Nanobody variants against the proline helix of a GTP-binding protein

A proline on a surface helix, flanked by a leucine and an isoleucine, is the landmark of this site. The target is a GTP-binding protein; the sequence used may be one domain of it. The binder is a nanobody. Every structure and outcome here is computed, and nothing was measured in the laboratory.

Target sequence: MQGTTRDAIDTPYAYEDQEYVIIDTAGMRKKGKIYETTEKYSVLRALRAIERSDVVLVVLNAEEGIQEQDKKIAGYAHEAGKAVVIVVNKWDAIEKDEKTMNVFTQQIREHFLFLDYAPIIFVSANTKQRVHQILPIIQRVSENHAMRIQSSILNEVIEDSVARNPAPTDKGRRLRIYYATQVAIKPPTFVVFVNEPELMHFSYERFLENRIRETFDFEGTPIRLITRARA
Starting binder sequence: DVQLVESGGGLVQPGGSLRLSCAASGDVERIYVTGWYRQAPGKQRELVATIISSGFIKYADSVKGRFTISRDNAKNTVYLQMNSLRPEDTAVYYCNAFLRGRGRVYNVYWGQGTLVTVSS

Co-folded model of the target and the binder:
């Protein structure tokens, strides 16, 4: 059983599946369940915990580096549309200078390419209370995950984006965006109504996503764009 | 980095009021969120209130309506006005600050704490 490491680092089941997080909701639990990845569990156990949570804490030990299981679990969290916060533990043990922190940050971003939206928090204090120490960021990320924005403002951002960078033509046709609306939260999901969905190339979709993120603070959450033809 | 110094704690009777201050110095321009926490003997440290750089404020349910967090940017000081104090508010109160770096990277700094005792 992996209990020893889990017990020492405020295990995910202490917050999500055990007495204090999952069943008896408190202020933090009002925003959903939180899963920490400080334990090296089987993928199936981690997947079930992730599916029950709103926010996934990917906890990394700087001395041990980034493990393949960490990447797999983070990938599932992203694909499941969960909010993600990356927490780096044991900074005190390797606290040398800003260069060391920048190198590890770069390694994180390189190993978790799909998680550019996720904040990285370096903590140096009591591991038993890590979640309580970073609650403000967890709460903010959870709020972003459930954020609903007004269609009028969303459409202003999209119109400005298209004016700034028109979609390329494809065989004499150009993507035309009629309007967009938000259809879901957790994660924020937007439908973009267009003339021809196949004209929405990946690079342009990413451009629109980046423009939306410049205007609205979706730190810590994936967002989804769904392209549909206008009827 | 940033240094945080709390002040304003003391002994007060139930129903009384205290104002805590968290004065920040150093790299204060990078402070993204400042929070007040408290820790009673033998208990886990718990979040009380936060204020982010945009001005957005949150409170724990246990203090909502009795405590008010505010910020004076000219003095780089965050206050916690505590009214209608109860014996269960007795704790060491800490402030912390999250400094925001490039690429959504945060570092957390803590003050030393200030004791609040609510007793008749």
């Amino acid at each position: 059983m992996q209990g020893t490491t889990r017990d020492a680092i405020d295990t995910p089941y202490a917050y999500e599946d055990q007495e204090y997080v999952i069943i008896d909701t408190a202020g933090m639990r009002k925003k959903g369940k939180i899963y920490e990845t400080t334990e090296k569990y089987s993928v199936l156990r981690a997947l079930r915990a992730i599916e029950r949570s709103d926010v996934v804490l990917v906890v990394l030990n700087a001395e041990e580096g980034i493990q393949e299981q960490d990447k797999k679990i983070a990938g599932y969290a992203h694909e499941a549309g969960k909010a993600v916060v990356i927490v780096v533990n044991k900074w005190d043990a390797i606290e040398k200078d800003e260069k060391t922190m920048n190198v590890f940050t770069q390694q994180i971003r390189e190993h978790f390419l799909f998680l550019d939206y996720a904040p990285i928090i370096f903590v140096s204090a009591n591991t038993k209370q890590r979640v309580h120490q970073i609650l403000p960021i967890i709460q903010r990320v959870s709020e972003n995950h459930a954020m609903r924005i007004q269609s009028s403002i969303l459409n202003e951002v999209i119109e400005d984006s298209v004016a700034r960078n028109p979609a390329p033509t494809d065989k004499g046709r150009r993507l035309r965006i009629y309007y967009a609306t938000q259809v879901a939260i957790k994660p924020p999901t937007f439908v973009v109504f267009v003339n021809e969905p196949e004209l929405m190339h990946f690079s342009y979709e990413r451009f629109l996503e980046n423009r939306i993120r410049e205007t609205f603070d979706f730190e810590g959450t994936p967002i989804r764009l769904i392209t549909r033809a206008r009827a | 980095d940033v240094q945080l110094v709390e002040s304003g704690g003391g002994l007060v009777q139930p129903g009384g009021s205290l104002r805590l201050s968290c004065a920040a110095s150093g790299d204060v321009e990078r402070i993204y969120v400042t929070g007040w926490y408290r820790q009673a003997p033998g208990k886990q440290r718990e979040l009380v209130a936060t204020i982010i750089s945009s001005g957005f404020i949150k409170y724990a349910d246990s203090v909502k309506g009795r405590f008010t967090i505010s910020r004076d940017n000219a003095k780089n000081t965050v206050y916690l006005q505590m009214n209608s104090l109860r014996p269960e508010d007795t704790a060491v109160y800490y402030c912390n600050a999250f400094l925001r770096g490039r690429g959504r990277v945060y570092n957390v700094y803590w003050g030393q704490g200030t004791l609040v005792t609510v007793s008749s």

Residues are numbered sequentially along each chain. The landmark is target P136, with L135 and I137 beside it. In the starting model, binder F98 in CDR3 lies against I134, P136 and I137, while V33, Y37, L47 and T50 also touch P136. Around this greasy patch are charged target residues: R140 and E143 further along, and E219 on a loop. CDR3 also runs beside the target strand I120–F122, pairing with it backbone to backbone. The starting design is the first reference; each variant below is compared with the reference of its moment.

1. The first variant joins two mutations, Y32→D/V108→I. Binder Y32, in CDR1, packs against target I137; V108, late in CDR3, makes only slight contact with I121 and F122. When you put Y32→D/V108→I into the binder, predicted affinity for the target rises. D32 now forms a salt bridge with target R140, and I108 packs on I121. Opposite charges and a larger greasy side chain both suit their surroundings, but the pair was modelled together, so the gain cannot be divided. The reference now carries D32 and I108.

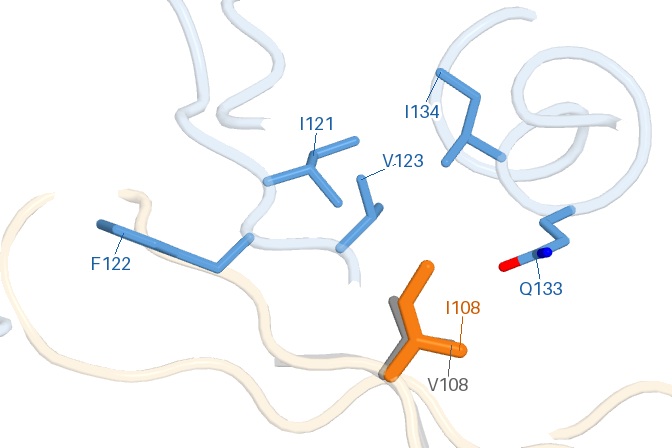
V108→I on the binder, old side chain gray and new one orange, near target residues I121, F122, V123, Q133 and I134 in blue. Only one of the repeated predictions is pictured each time, with dashes for its possible hydrogen bonds; a bond that most other predictions lack is treated as absent in the text.

2. F98→K changes the CDR3 residue that covers target I134, P136 and I137. Predicted binding after F98→K is far weaker. The model gives no reliable placement for K98, so its contacts cannot be read. A likely reason is that a charged side chain is poorly suited to a greasy patch. The reference keeps F98.

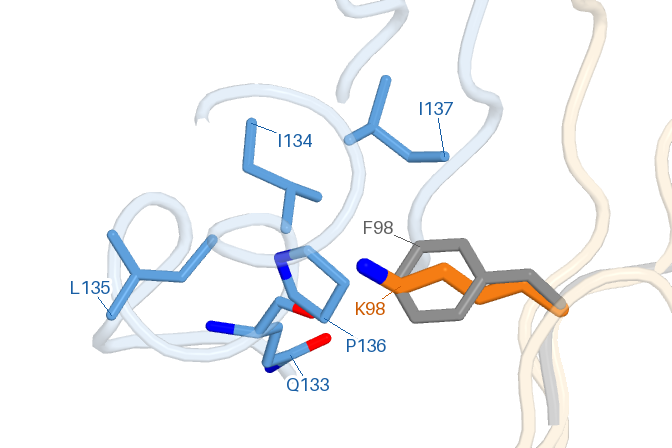
F98→K laid onto the earlier design's pose, with target residues Q133, I134, L135, P136 and I137.

3. Here D32→Q/R104→Y alters two loops. Binder D32 holds its salt bridge with target R140. R104, in CDR3, hydrogen-bonds to the backbone of D116, packs against Y117, P119 and E219, and pairs through its own backbone with I120. Variant D32→Q/R104→Y on the binder; predicted affinity is much decreased relative to the reference. Q32 still hydrogen-bonds to R140, and Y104 keeps the packing and the backbone pairing but not the bond to D116. Nearby, binder Y106 loses its backbone pairing with F122 and its hydrogen bond to R140. Loss of the charge pair may contribute, though the two mutations cannot be separated here. The reference is unchanged.

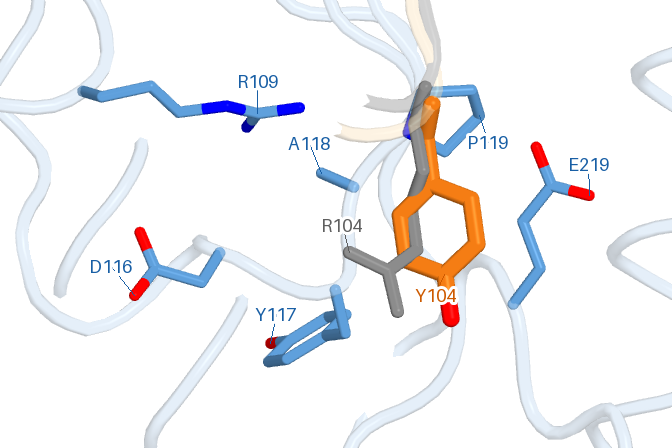
R104→Y on the binder, with target residues R109, D116, Y117, A118, P119 and E219.

4. D32→S tests the CDR1 position alone, again replacing the partner of target R140. The D32→S form of the binder is predicted to grip the target less tightly. S32 has only marginal contact with R140. Serine is short and uncharged, so the probable cost is the lost salt bridge. D32 stays in the reference.

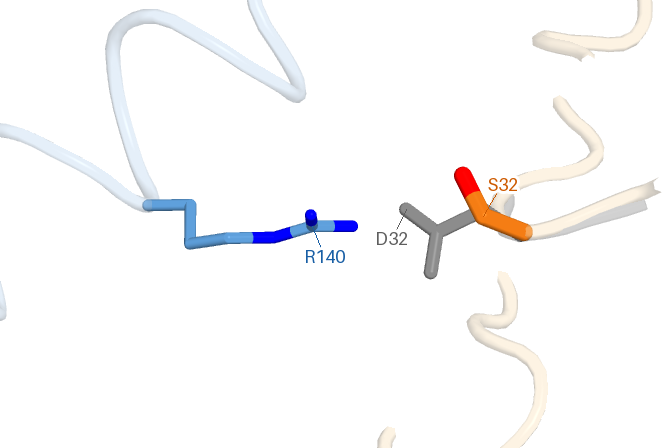
D32→S on the binder, with target residue R140.

5. K58→Q moves to CDR2, where binder K58 forms a salt bridge with target E143. With K58→Q introduced, the predicted affinity of the binder for the target falls. Q58 sits near Q139 and E143 without firmly engaging either. Glutamine is polar but neutral, so it cannot replace the charge attraction, which probably explains the drop. The reference retains K58.

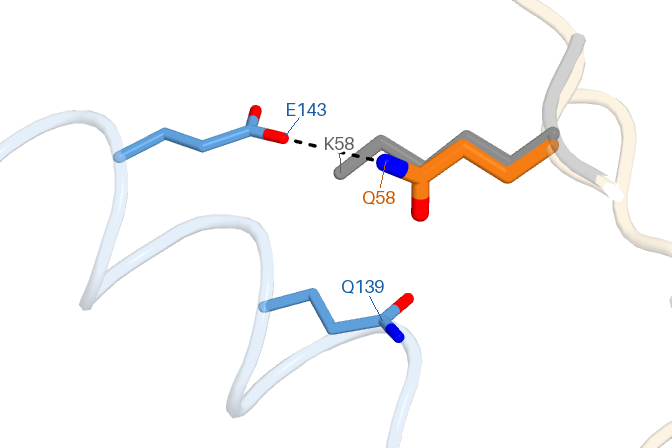
K58→Q on the binder, with target residues Q139 and E143.

6. N107→P/I108→V changes neighbours at the end of CDR3. Binder N107 packs on target M101, and I108 packs on I121. When you put N107→P/I108→V into the binder, predicted affinity for the target falls. P107 still covers M101, but V108 has only loose contact with I121 and F122. Binder V105 gains packing on M101, while Y106 loses its backbone pairing with F122. The smaller valine and the disturbed strand pairing may both matter; neither mutation can be blamed alone. The reference keeps N107 and I108.

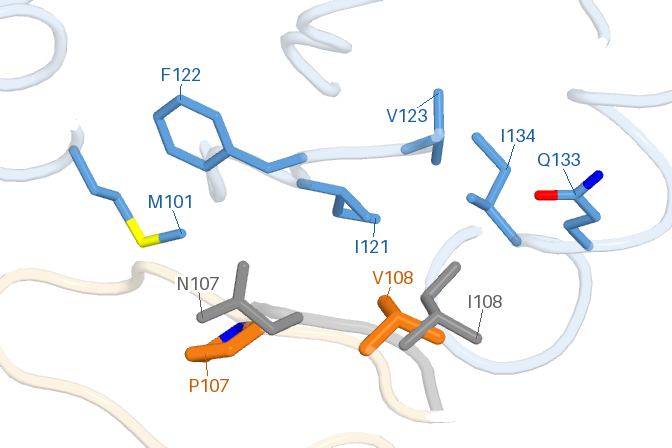
N107→P and I108→V on the binder, with target residues M101, I121, F122, V123, Q133 and I134.

7. F98→H returns to the residue packed over target I134, P136 and I137, this time with another ring. Predicted binding after F98→H is far weaker. H98 still packs on P136 and I137 and hydrogen-bonds to the backbone of Q133, but contact with I134 disappears. Binder Y37 also gains a hydrogen bond to the backbone of H132. These added polar contacts do not offset the change, perhaps because histidine is the more polar ring. F98 remains.

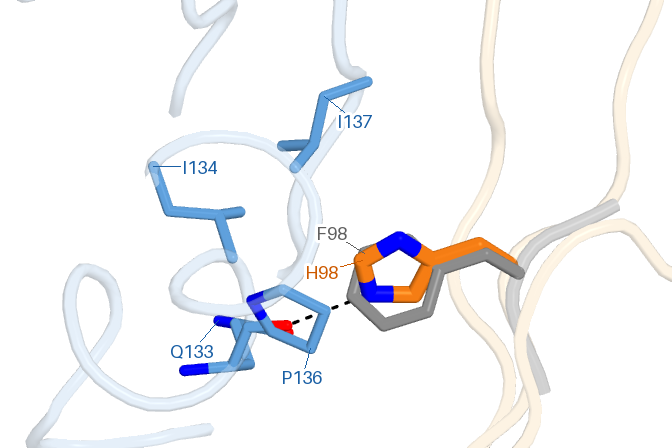
F98→H on the binder, with target residues Q133, I134, P136 and I137.

8. Y106→E replaces a CDR3 residue with many roles. Binder Y106 packs on target P119, I121, I137 and E219, hydrogen-bonds to R140 and E219, and pairs through its backbone with I120 and F122. Variant Y106→E on the binder; predicted affinity is much decreased relative to the reference. No trustworthy pose emerges for E106. Glutamate lacks the aromatic ring and would bring negative charge near E219, a plausible reason for the loss. The reference keeps Y106.

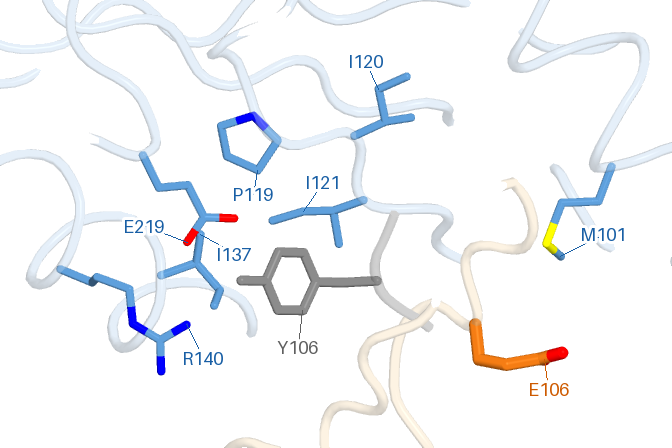
Y106→E laid onto the earlier design's pose, with target residues M101, P119, I120, I121, I137, R140 and E219.

9. F98→I puts a greasy but non-aromatic side chain where binder F98 covers target I134, P136 and I137. The F98→I form of the binder is predicted to grip the target less tightly. I98 packs only on I137. Isoleucine is hydrophobic but smaller than phenylalanine, so reduced coverage is the likely cause. The reference is unchanged.

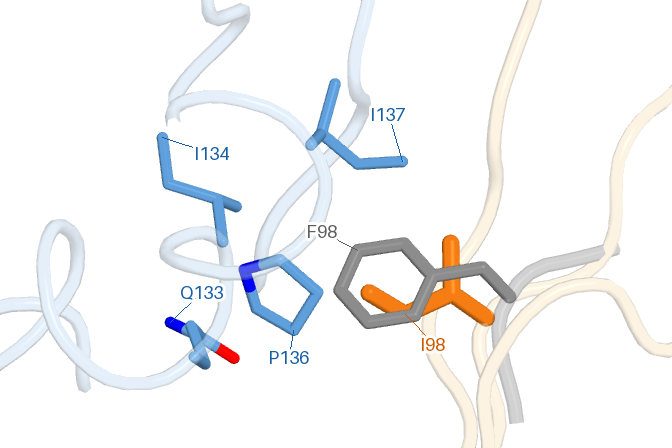
F98→I on the binder, with target residues Q133, I134, P136 and I137.

10. R104→S isolates the CDR3 position that bonds to the backbone of target D116, packs on Y117, P119 and E219, and pairs with I120. With R104→S introduced, the predicted affinity of the binder for the target rises. S104 keeps the backbone pairing with I120 and the packing on P119, and hydrogen-bonds to E219. The bond to D116 and the packing on Y117 are gone, as is binder V105's contact with target T105. The contacts lost outnumber those gained, so they do not explain the improvement. S104 joins the reference.

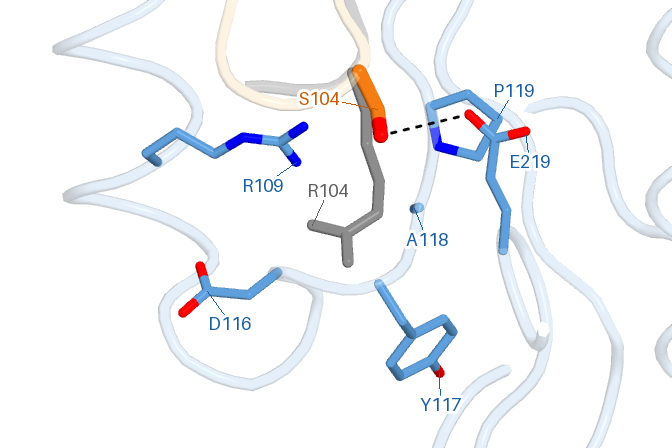
R104→S on the binder, with target residues R109, D116, Y117, A118, P119 and E219.

11. G101→Y gives a side chain to a CDR3 glycine that has no steady contact with the target. When you put G101→Y into the binder, predicted affinity for the target rises. Y101 packs on target E98 and M101, although binder V105 loses its packing on I120. The likely benefit is new aromatic surface against the methionine. Y101 joins the reference.

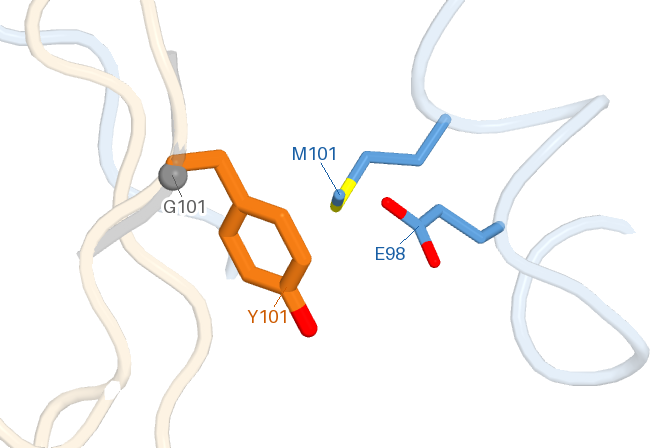
G101→Y on the binder, with target residues E98 and M101.

12. K58→R exchanges one positive side chain for another where binder K58 pairs with target E143. Predicted binding after K58→R is about the same. R58 forms the same salt bridge, consistent with charge being the feature that matters here. With no clear gain, the reference keeps K58.

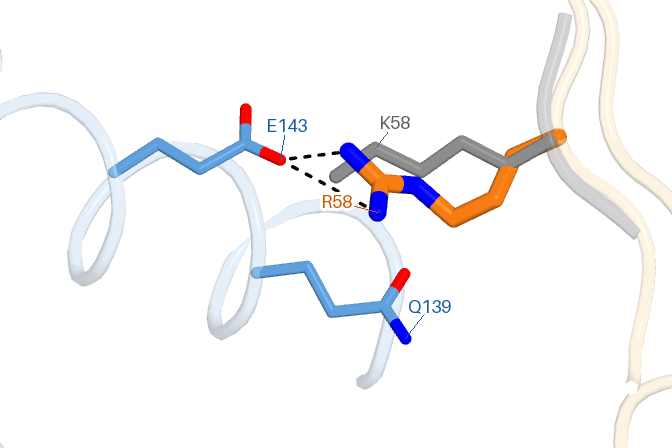
K58→R on the binder, with target residues Q139 and E143.

13. F98→I is tried again, now beside S104 and Y101. Binder F98 still spans target I134, P136 and I137. Variant F98→I on the binder; predicted affinity is decreased relative to the reference. I98 once more packs only on I137. Binder Y37 gains a hydrogen bond to the backbone of H132 and W110 one to Q133, while L47 loses L135. The smaller side chain again seems to leave the patch less well covered. F98 stays.

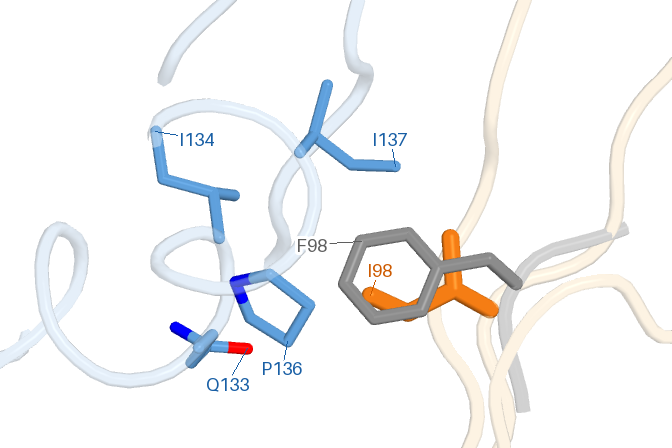
F98→I on the binder carrying S104 and Y101, with target residues Q133, I134, P136 and I137.

14. N96→M/F98→R combines a CDR3 residue that only grazes target Q133 with the one covering I134, P136 and I137. The N96→M/F98→R form of the binder is predicted to grip the target far less tightly. Neither new side chain has a dependable modelled position. Arginine's charge is a poor match for the greasy patch, but the contribution of M96 is unknown. Neither mutation is kept.

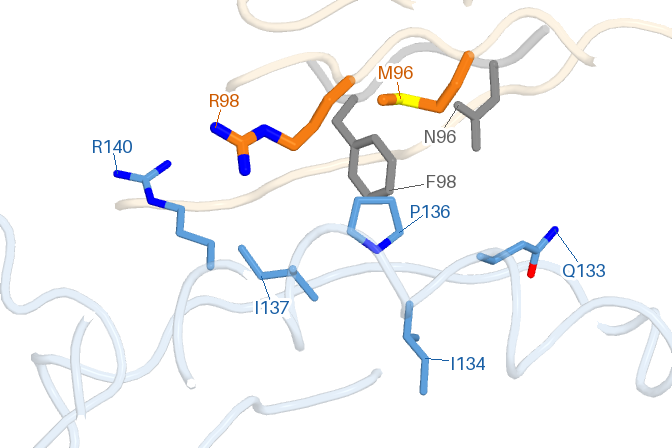
N96→M and F98→R on the binder, with target residues Q133, I134, P136, I137 and R140.

15. F98→V places a still smaller greasy side chain over the patch of I134, P136 and I137. With F98→V introduced, the predicted affinity of the binder for the target falls sharply. V98 only brushes Q133 and I137. Binder K58 switches its salt bridge from target E143 to E16, Q44 loses its hydrogen bond to H132, and L47 loses L135; Y37 gains a bond to the backbone of H132. Valine is probably too small to fill the space. The reference keeps F98.

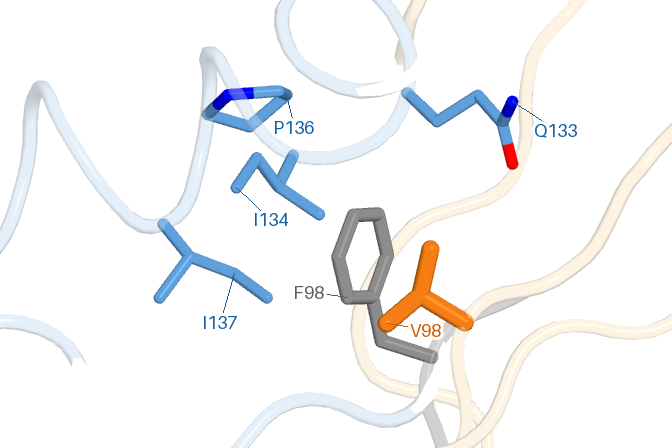
F98→V on the binder, with target residues Q133, I134, P136 and I137.

The overall best is therefore the variant from paragraph 11, carrying Y32→D, V108→I, R104→S and G101→Y. Its predicted affinity is far higher than that of the starting design, and its modelled interface is confident.

Final binder sequence: DVQLVESGGGLVQPGGSLRLSCAASGDVERIDVTGWYRQAPGKQRELVATIISSGFIKYADSVKGRFTISRDNAKNTVYLQMNSLRPEDTAVYYCNAFLRYRGSVYNIYWGQGTLVTVSS

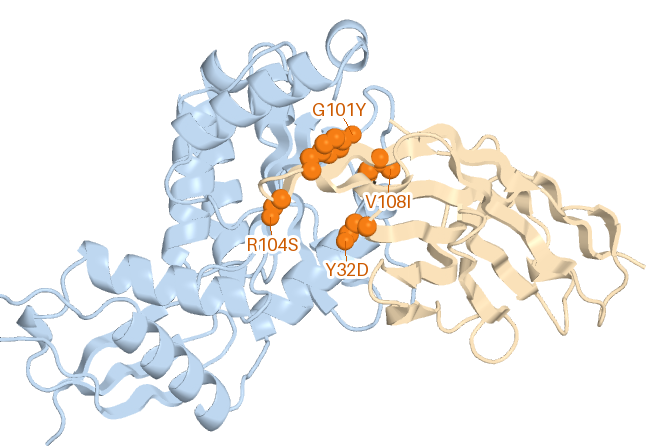
The whole final complex, target pale blue and binder pale orange, with side chains that differ from the start shown as orange spheres.

What this target wants, according to the predictions, is first a large, greasy aromatic at binder position 98, set against I134, P136 and I137. Isoleucine, valine and histidine all fall short there, as does lysine; arginine fails too, though only alongside N96→M. Position 58 favors a positive side chain facing E143, with lysine and arginine equivalent. Position 32 favors a negative one facing R140; serine is weaker, and glutamine was tried only in a pair.

Along the strand, the predictions favor keeping tyrosine at 106 and avoiding glutamate. Serine is preferred to arginine at 104, for reasons the contacts leave open, and tyrosine at 101 makes use of M101. Isoleucine at 108 appears in the best design, but its value was never isolated from its partner mutations. For the next design, the predictions favor preserving the aromatic anchor and matched charges before exploring elsewhere.